# Minibinder design against a Shewanella type III secretion system chaperone

The starting design is a 65-residue, three-helix minibinder that meets its target, a Shewanella type III secretion system chaperone, mainly through its first two helices. All structures and binding effects here are computed, and none has been tested by experiment.

Target: MSDSQKVDIILTELGAMMAIDSINKHDEDSWSIQFEDNKLVELFYISNQHKLTLQYNIGIPTLSEVNKLHDLLLEYNLCWPESGGIQMALNKTDGSIVQLFQLFIQDLSLPIMIDVLTNFIERADIWQAIIHDESFFNQKKSVKSVSNYNRFSSQLLI

Starting design: RRRRRARRRFRLRLRRKRRMLRLARAQFGGPFTTRELLQLIFLIFNFPPDDDFSDIIRFFRRRRA

Here is the predicted structure of the unmutated complex.
């Protein structure tokens, strides 16, 4: 059984287990998974490395400037134990942020793929929220900008 | 039927992580330093599914004087 066929079988079984709208094969070594929330995850088999690569376009940041975000992403990549091997990259062509993960095909199984994709999508969703919210990086222009009275609120527990 | 339950469970996990991020932002008000954001992100990524949010609250209480 080829490595590409192993991926084909696992993806066929996967569709029943996750919130997936469709799975498409584009060529021998290339697939995409369309999740229900408009997330499209691309998969590529790299035959000379025996690796399957997952790729997701997080999007173009909606920030007044991106220097702090880029510093954050680089520092995140340095913390490989906590990142679990999920890497963040910049596509300079359009300024989009891309999330990447790879694993050896010999480690691939249906349970592992479910865990990997679940974690990959969850982290992608958080990054998407961060890159589209200026308030993580800069002071918002609002009437509440200088008040700290809500910082000690127990409402966080709700 | 099995697919429907798996889809519901998956959506719940995504919403929980988003809620944790919103609660942390509301508590702190932003802006965050790079170190604060990294710590928050890794806390959210490793947050157990059946938590009570006390670890996030404890983390941000340590950051305040």
């Amino acid at each position: 059984m080829s490595d590409s066929q192993k991926v084909d079988i696992i993806l066929t079984e996967l569709g029943a287990m996750m919130a997936i709208d469709s799975i498409n094969k584009h060529d021998e070594d290339s697939w995409s998974i369309q999740f229900e929330d408009n997330k499209l995850v691309e998969l590529f088999y790299i035959s000379n490395q025996h690796k399957l690569t997952l790729q997701y376009n997080i999007g173009i940041p909606t920030l007044s400037e991106v220097n702090k975000l880029h510093d954050l992403l680089l520092e995140y990549n340095l913390c490989w134990p906590e990142s679990g091997g999920i890497q963040m990259a910049l596509n300079k062509t359009d300024g989009s942020i891309v999330q990447l993960f790879q694993l050896f095909i010999q480690d691939l199984s249906l349970p592992i793929m479910i865990d990997v994709l679940t974690n990959f999508i969850e982290r992608a969703d958080i990054w998407q929220a961060i890159i589209h919210d200026e308030s993580f990086f800069n002071q918002k222009k609002s009437v509440k900008s200088v008040s700290n009275y809500n910082r000690f609120s127990s409402q966080l527990l709700i | 039927r099995r697919r429907r339950r798996a889809r519901r469970r998956f959506r719940l996990r995504l919403r929980r992580k988003r809620r944790m991020l919103r609660l942390a932002r509301a508590q702190f008000g932003g802006p965050f330093t790079t170190r604060e954001l990294l710590q928050l992100i890794f806390l959210i990524f490793n947050f157990p599914p059946d938590d009570d949010f006390s670890d996030i609250i404890r983390f941000f209480r340590r950051r305040r004087a």

The binder's first helix lays Phe10, Leu14 and Leu21 along the target's Thr118 to Phe136 stretch, while Arg13, Arg18 and Arg25 form salt bridges with target Glu122, Asp125 and Asp133. Its second helix sets Leu37, Leu38, Ile41, Phe42 and Phe45 against a largely hydrophobic surface that includes target Leu72, Tyr76 and Trp127. Each mutant is built on the running best and compared with it.

## Phe10Ile + Phe45Ala + Arg64Lys

Once Phe10Ile + Phe45Ala + Arg64Lys is in the sequence, predicted affinity is lower. Phe10 touches the target's Met18, Ala19, Phe35, Thr118 and Ile121, but isoleucine keeps only Met18. Ala45 retains target Arg123 and gives up Tyr76 and Ile126. Position 64 has no steady contact either way. Lost aromatic packing is the likely cost, though the changes cannot be separated.

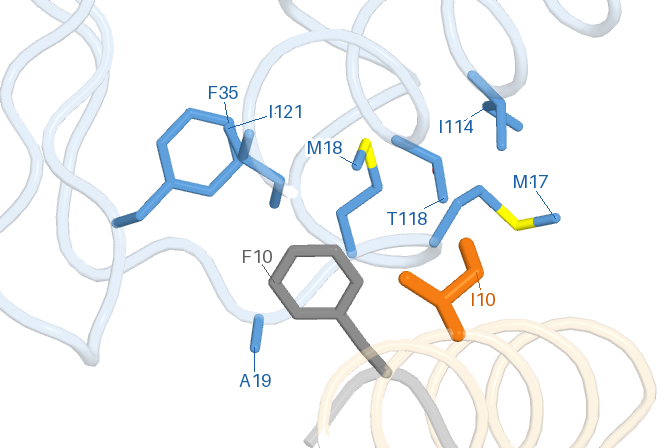
Phe10Ile, with the old side chain in gray, the new in orange, and target residues including Met18, Phe35 and Ile121 in blue. Throughout, dashed lines are the polar contacts of just the one model drawn; the text counts only contacts that most of the models share.

## Arg18His + Thr34Val + Ile44Val

If Arg18His + Thr34Val + Ile44Val is made, the binder is expected to bind better. His18 replaces a salt bridge to the target's Asp125 with a hydrogen bond, and rests on Ile126 instead of Ala129. Thr34 touches only target Leu72, whereas the similarly shaped but nonpolar valine also reaches Lys68, Asp71 and Glu75. Val44 keeps contact with target Ile126. This mutant becomes the running best, though no one change can yet take the credit.

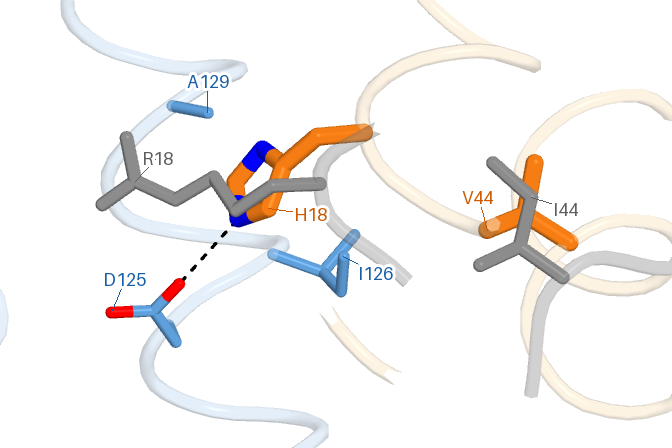
Arg18His and Ile44Val with target Asp125, Ile126 and Ala129.

## His18Arg

The predicted effect of His18Arg on binding, judged against the running best, is a reduction. Arginine restores the salt bridge to the target's Asp125 but leaves Ile126, as does the binder's Leu14. This reversal isolates histidine as a contributor to the previous gain, perhaps because its compact ring can both hydrogen-bond and pack.

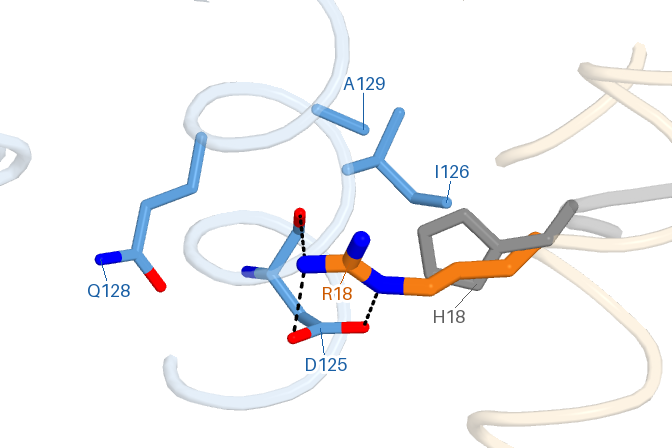
His18Arg with target Asp125 and Ile126.

## Leu21Tyr

Change: Leu21Tyr. Modelled effect on the binder's hold: much looser. Tyrosine keeps leucine's contacts with the target's Ile130 and Phe136, adds Ile126 and hydrogen-bonds to Asp133. However, the binder shifts, and its Phe10 and Leu14 lose target Glu122 and Asp125, respectively. The ring may be too large to fit without displacing the helix.

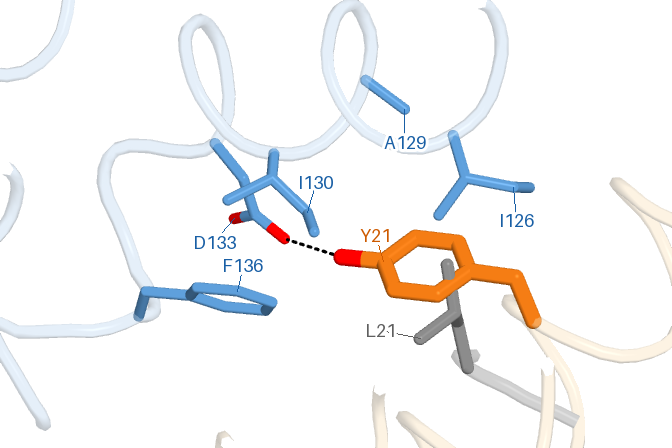
Leu21Tyr with target Ile126, Ile130, Asp133 and Phe136.

## Phe45Gln

Phe45Gln leaves a much weaker binder in the prediction. Phe45 sits among the target's Tyr76, Arg123, Ile126 and Trp127, while glutamine retains only Arg123, to which it hydrogen-bonds. A flexible amide appears to be a poor substitute for a ring in this greasy pocket.

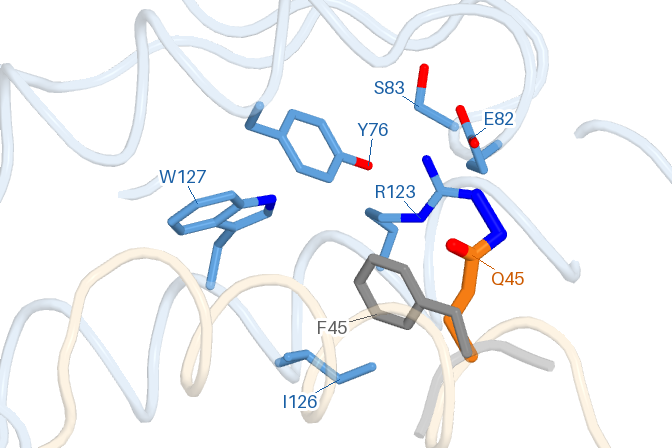
Phe45Gln with target Tyr76, Arg123, Ile126 and Trp127.

## His18Arg + Gln27Ala + Phe45Gln

Once His18Arg + Gln27Ala + Phe45Gln is in place, computed affinity falls. The binder moves, and Arg18 pairs with the target's Asp37 and Asp125 but approaches the like-charged Lys39. Ala27 loses target Ile158, and Gln45 trades most of the ring's packing for hydrogen bonds to target Glu122 and Arg123. The contacts do not explain why the drop is smaller than for Phe45Gln alone.

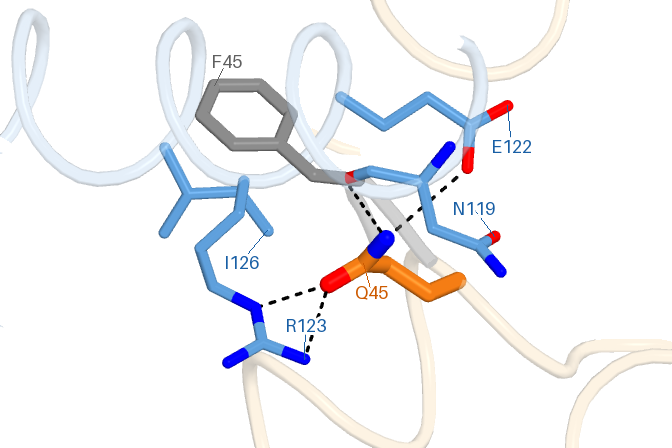
Phe45Gln with target Glu122, Arg123 and Ile126, the old binder overlaid on the new pose.

## Phe10Tyr

If Phe10Tyr is made, the binder is predicted to bind about equally well. Tyrosine preserves contact with the target's Thr118 and Glu122 and adds Ile121, while the binder's Leu14 loses Glu122. The ring seems to be what matters, with the hydroxyl merely tolerated. The running best keeps Phe10.

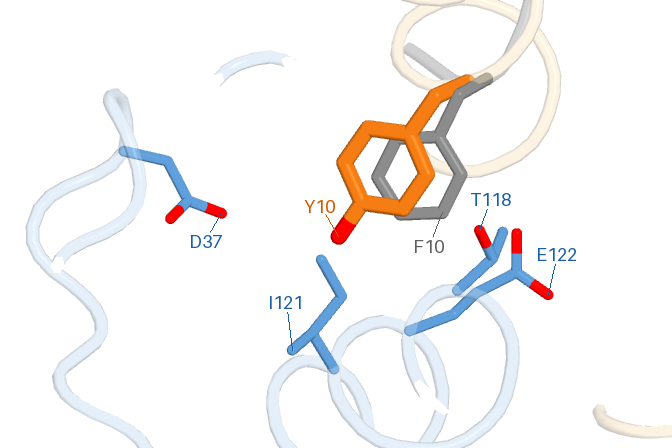
Phe10Tyr with target Thr118, Ile121 and Glu122.

## Phe28His

The computed effect of Phe28His on binding is an improvement. Neither side chain touches the target steadily, so the contacts offer no explanation. A more polar ring may simply suit this spot on the binder's first helix. His28 is carried forward in the new running best.

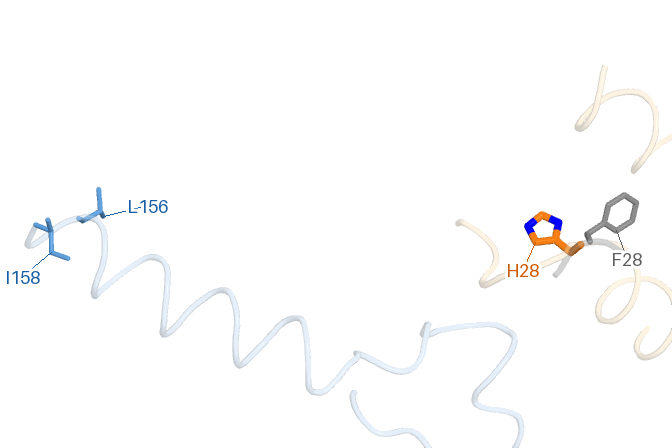
Phe28His with target Leu156 and Ile158.

## Phe10Leu + Ala26Glu + Pro31Gly

Change: Phe10Leu + Ala26Glu + Pro31Gly. Predicted effect on the hold: looser. Leu10 only grazes the target's Thr118 and Glu122, and position 26 stays off the interface. Gly31 swaps proline's packing on target Phe137, Asn138 and Gln139 for backbone hydrogen bonds to Ser135 and Asn138. Reduced packing at either site, or a more flexible loop, could be responsible.

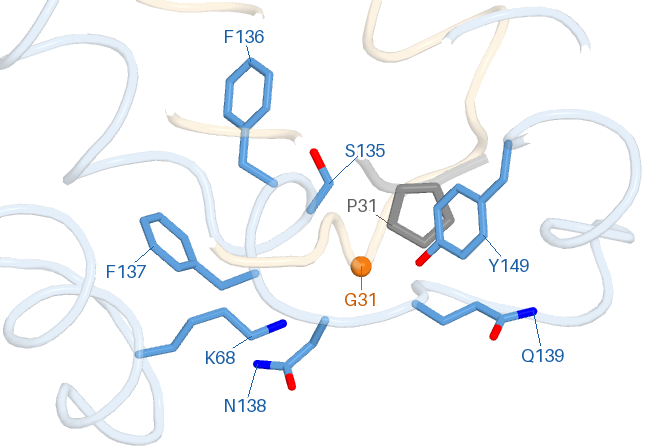
Pro31Gly with target Ser135, Phe137, Asn138 and Gln139.

## His18Arg with His28 present

His18Arg makes the new running best a weaker binder in the model. Arginine again bridges to the target's Asp125 at the expense of Ile126, and here it lies close to Lys39. Repulsion may add to the cost, but lost packing is the feature shared with the earlier reversal.

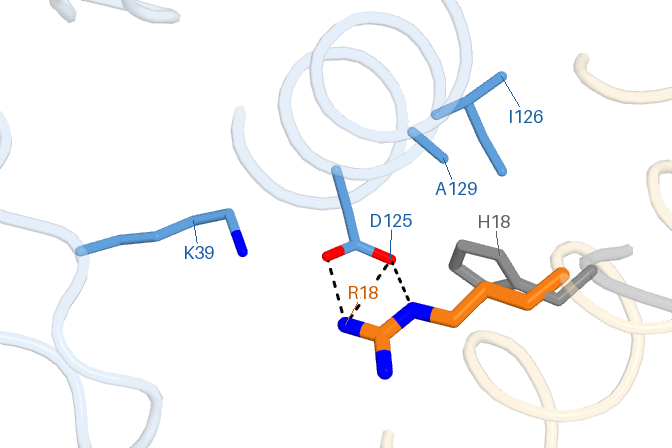
His18Arg with target Lys39, Asp125 and Ile126.

## Arg3Asn + His18Arg + Pro31Gly

With Arg3Asn + His18Arg + Pro31Gly in the sequence, expected affinity is lower. Arg3 hydrogen-bonds to the backbone of the target's Ala16 and lies along Ala16 to Met18, which the shorter asparagine only brushes. Arg18 loses target Ile126, Gly31 again exchanges packing for backbone bonds, and the binder settles differently. Since His18Arg is unfavorable alone, the cost of the other changes is uncertain.

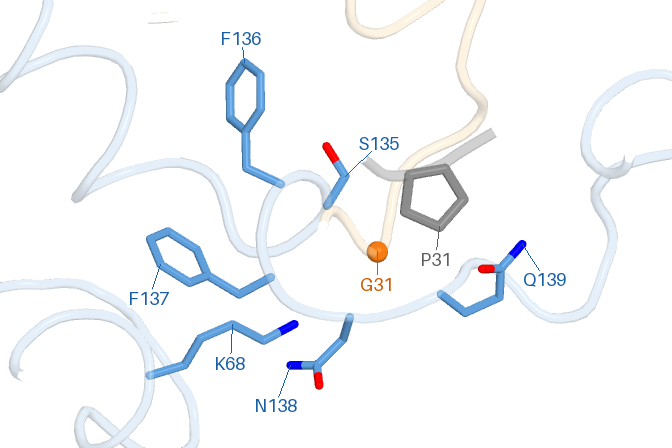
Pro31Gly with target Ser135 and Phe136 through Gln139.

## His18Phe + Leu37Trp + Leu38Tyr

If His18Phe + Leu37Trp + Leu38Tyr is made, the binder is expected to bind far worse. No reliable placement emerges, so the new contacts are unknown. In the running best, Leu37 nestles against the target's Leu72, Phe136 and Phe137, and Leu38 against Leu72, Glu75 and Tyr76. Large rings may overcrowd this surface, and Phe18 cannot supply histidine's hydrogen bond.

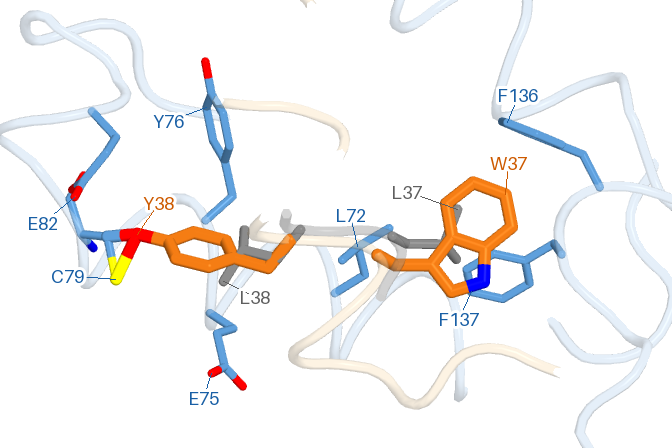
Leu37Trp and Leu38Tyr with target Leu72, Tyr76, Phe136 and Phe137.

## Arg13Asn + Leu14His + His18Leu

The modelled effect of Arg13Asn + Leu14His + His18Leu is a large reduction in binding. Asn13 forfeits the salt bridge to the target's Glu122. His14 gains a hydrogen bond to target Asp125 but leaves Ile126, while Leu18 keeps Ile126 and loses the Asp125 bond. The binder shifts, suggesting that the polar and nonpolar roles cannot simply trade places, although the lost bridge may also matter.

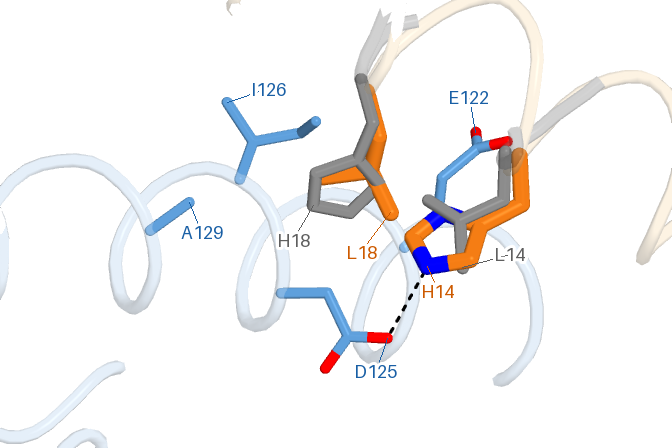
Leu14His and His18Leu with target Glu122, Asp125 and Ile126.

## Phe10His + Gly30Pro + Phe42Trp

Change: Phe10His + Gly30Pro + Phe42Trp. Expected effect on the hold: far looser. The model cannot dock this mutant with confidence, so any cause is conjecture. Tryptophan may outgrow Phe42's site among the target's Tyr76, Cys79, Glu82 and Ser83. Proline could distort the loop where Gly30 skims target Ser135, and His10 makes a packing position more polar.

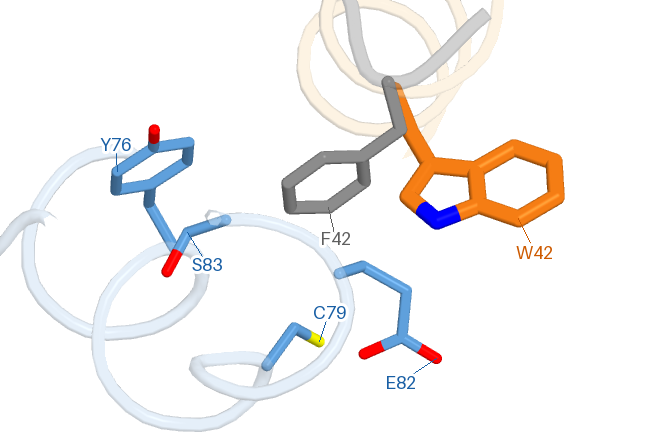
Phe42Trp with target Tyr76, Cys79, Glu82 and Ser83.

## Phe10Leu

Phe10Leu alone gives a weaker binder by prediction. Leucine still touches the target's Glu122 but no longer Thr118, and the binder's Leu14 comes off target Ile126. Given that tyrosine is tolerated, this site seems to need a ring's reach and flat face as well as hydrophobicity.

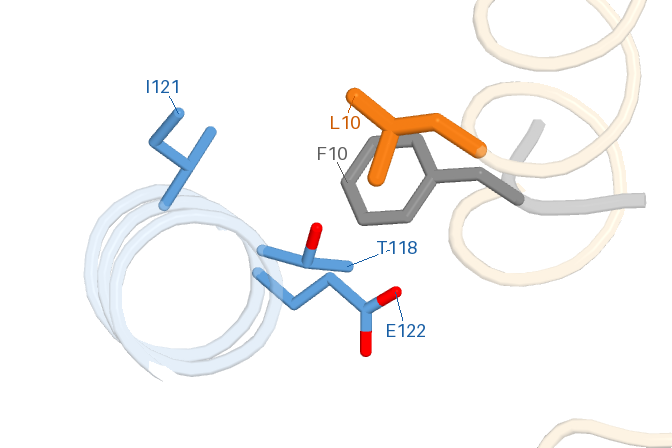
Phe10Leu with target Thr118, Ile121 and Glu122.

## Phe45Gln with His28 present

Once Phe45Gln enters this background, predicted affinity is much lower. Glutamine now stays against the target's Tyr76, Arg123 and Ile126, hydrogen-bonding to Tyr76 and the Arg123 backbone. It still misses target Trp127, and the binder's Leu14 and His18 both lose Ile126. Even these hydrogen bonds apparently cannot replace the buried ring.

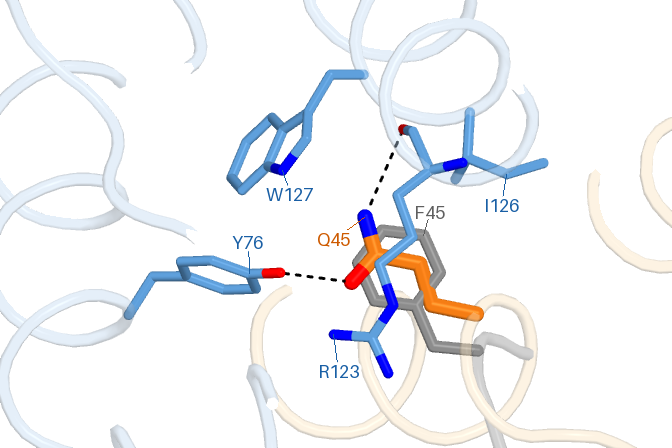
Phe45Gln with target Tyr76, Arg123, Ile126 and Trp127.

## Arg25Lys

If Arg25Lys is made, the binder is expected to bind about as well. Lysine keeps the salt bridge to the target's Asp133 and the contact with Phe136, losing only Ser135. Either long, positive side chain seems adequate. Arg25 stays in the running best.

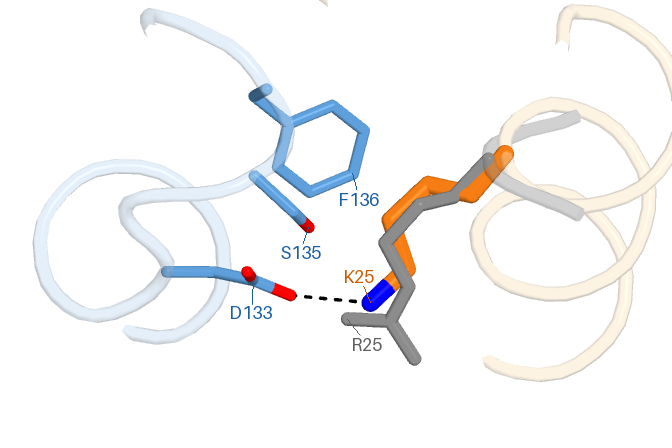
Arg25Lys with target Asp133, Ser135 and Phe136.

## His18Arg + Pro31Gly + Asp51Glu

The predicted effect of His18Arg + Pro31Gly + Asp51Glu is a reduction in binding. The binder repositions, with Arg18 bridging to the target's Asp125 and touching Ala129 instead of Ile126. Gly31 replaces proline's packing with a backbone bond to target Ser135, and position 51 has no steady contact. His18Arg could account for the loss, so glycine's share remains unresolved.

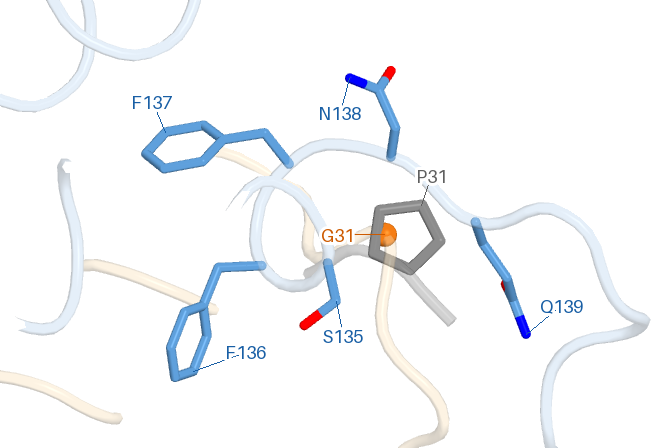
Pro31Gly with target Ser135 through Gln139, the old binder overlaid on the new pose.

## The final design

The best design overall carries Arg18His + Phe28His + Thr34Val + Ile44Val. It is predicted to bind far better than the start, with a confidently modelled interface.

Final design: RRRRRARRRFRLRLRRKHRMLRLARAQHGGPFTVRELLQLIFLVFNFPPDDDFSDIIRFFRRRRA

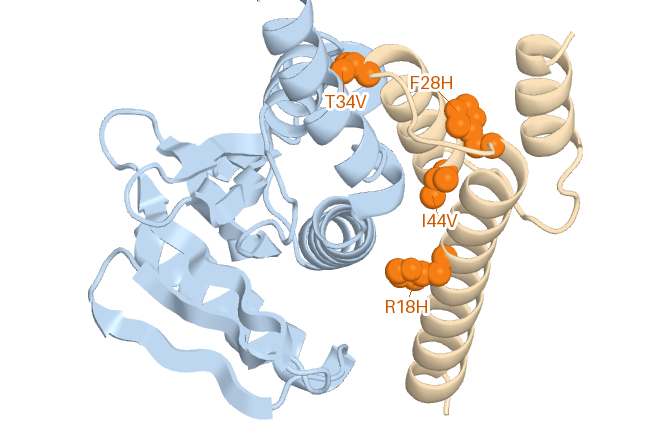
The final complex, with the target in pale blue, the binder in pale orange and the changed side chains as orange spheres.

## What this target wants

The predictions favor a closely fitted hydrophobic center. Binder Phe45 fills the pocket formed by target Tyr76, Arg123, Ile126 and Trp127, and Leu21 covers target Ile126, Ile130 and Phe136. Position 10 prefers phenylalanine or tyrosine against target Thr118 and Glu122. Binder Leu14, Pro31, Val34, Leu37, Leu38, Ile41, Phe42 and Val44 extend the packing, though none is tested alone.

Among the binder's polar positions, the models favor histidine over arginine at 18, where it engages both Asp125 and Ile126 of the target. Arginine or lysine at 25 pairs with target Asp133, and Arg13 and Lys17 meet target Glu122. Histidine is preferred to phenylalanine at 28, for reasons the interface does not show.

The predictions argue against glutamine at binder position 45, tyrosine at 21 and leucine at 10. Larger rings at 37, 38 and 42, and glycine at 31, are suspect only from combined mutants. In these models, a new hydrogen bond or salt bridge seldom repays lost packing or a displaced binder.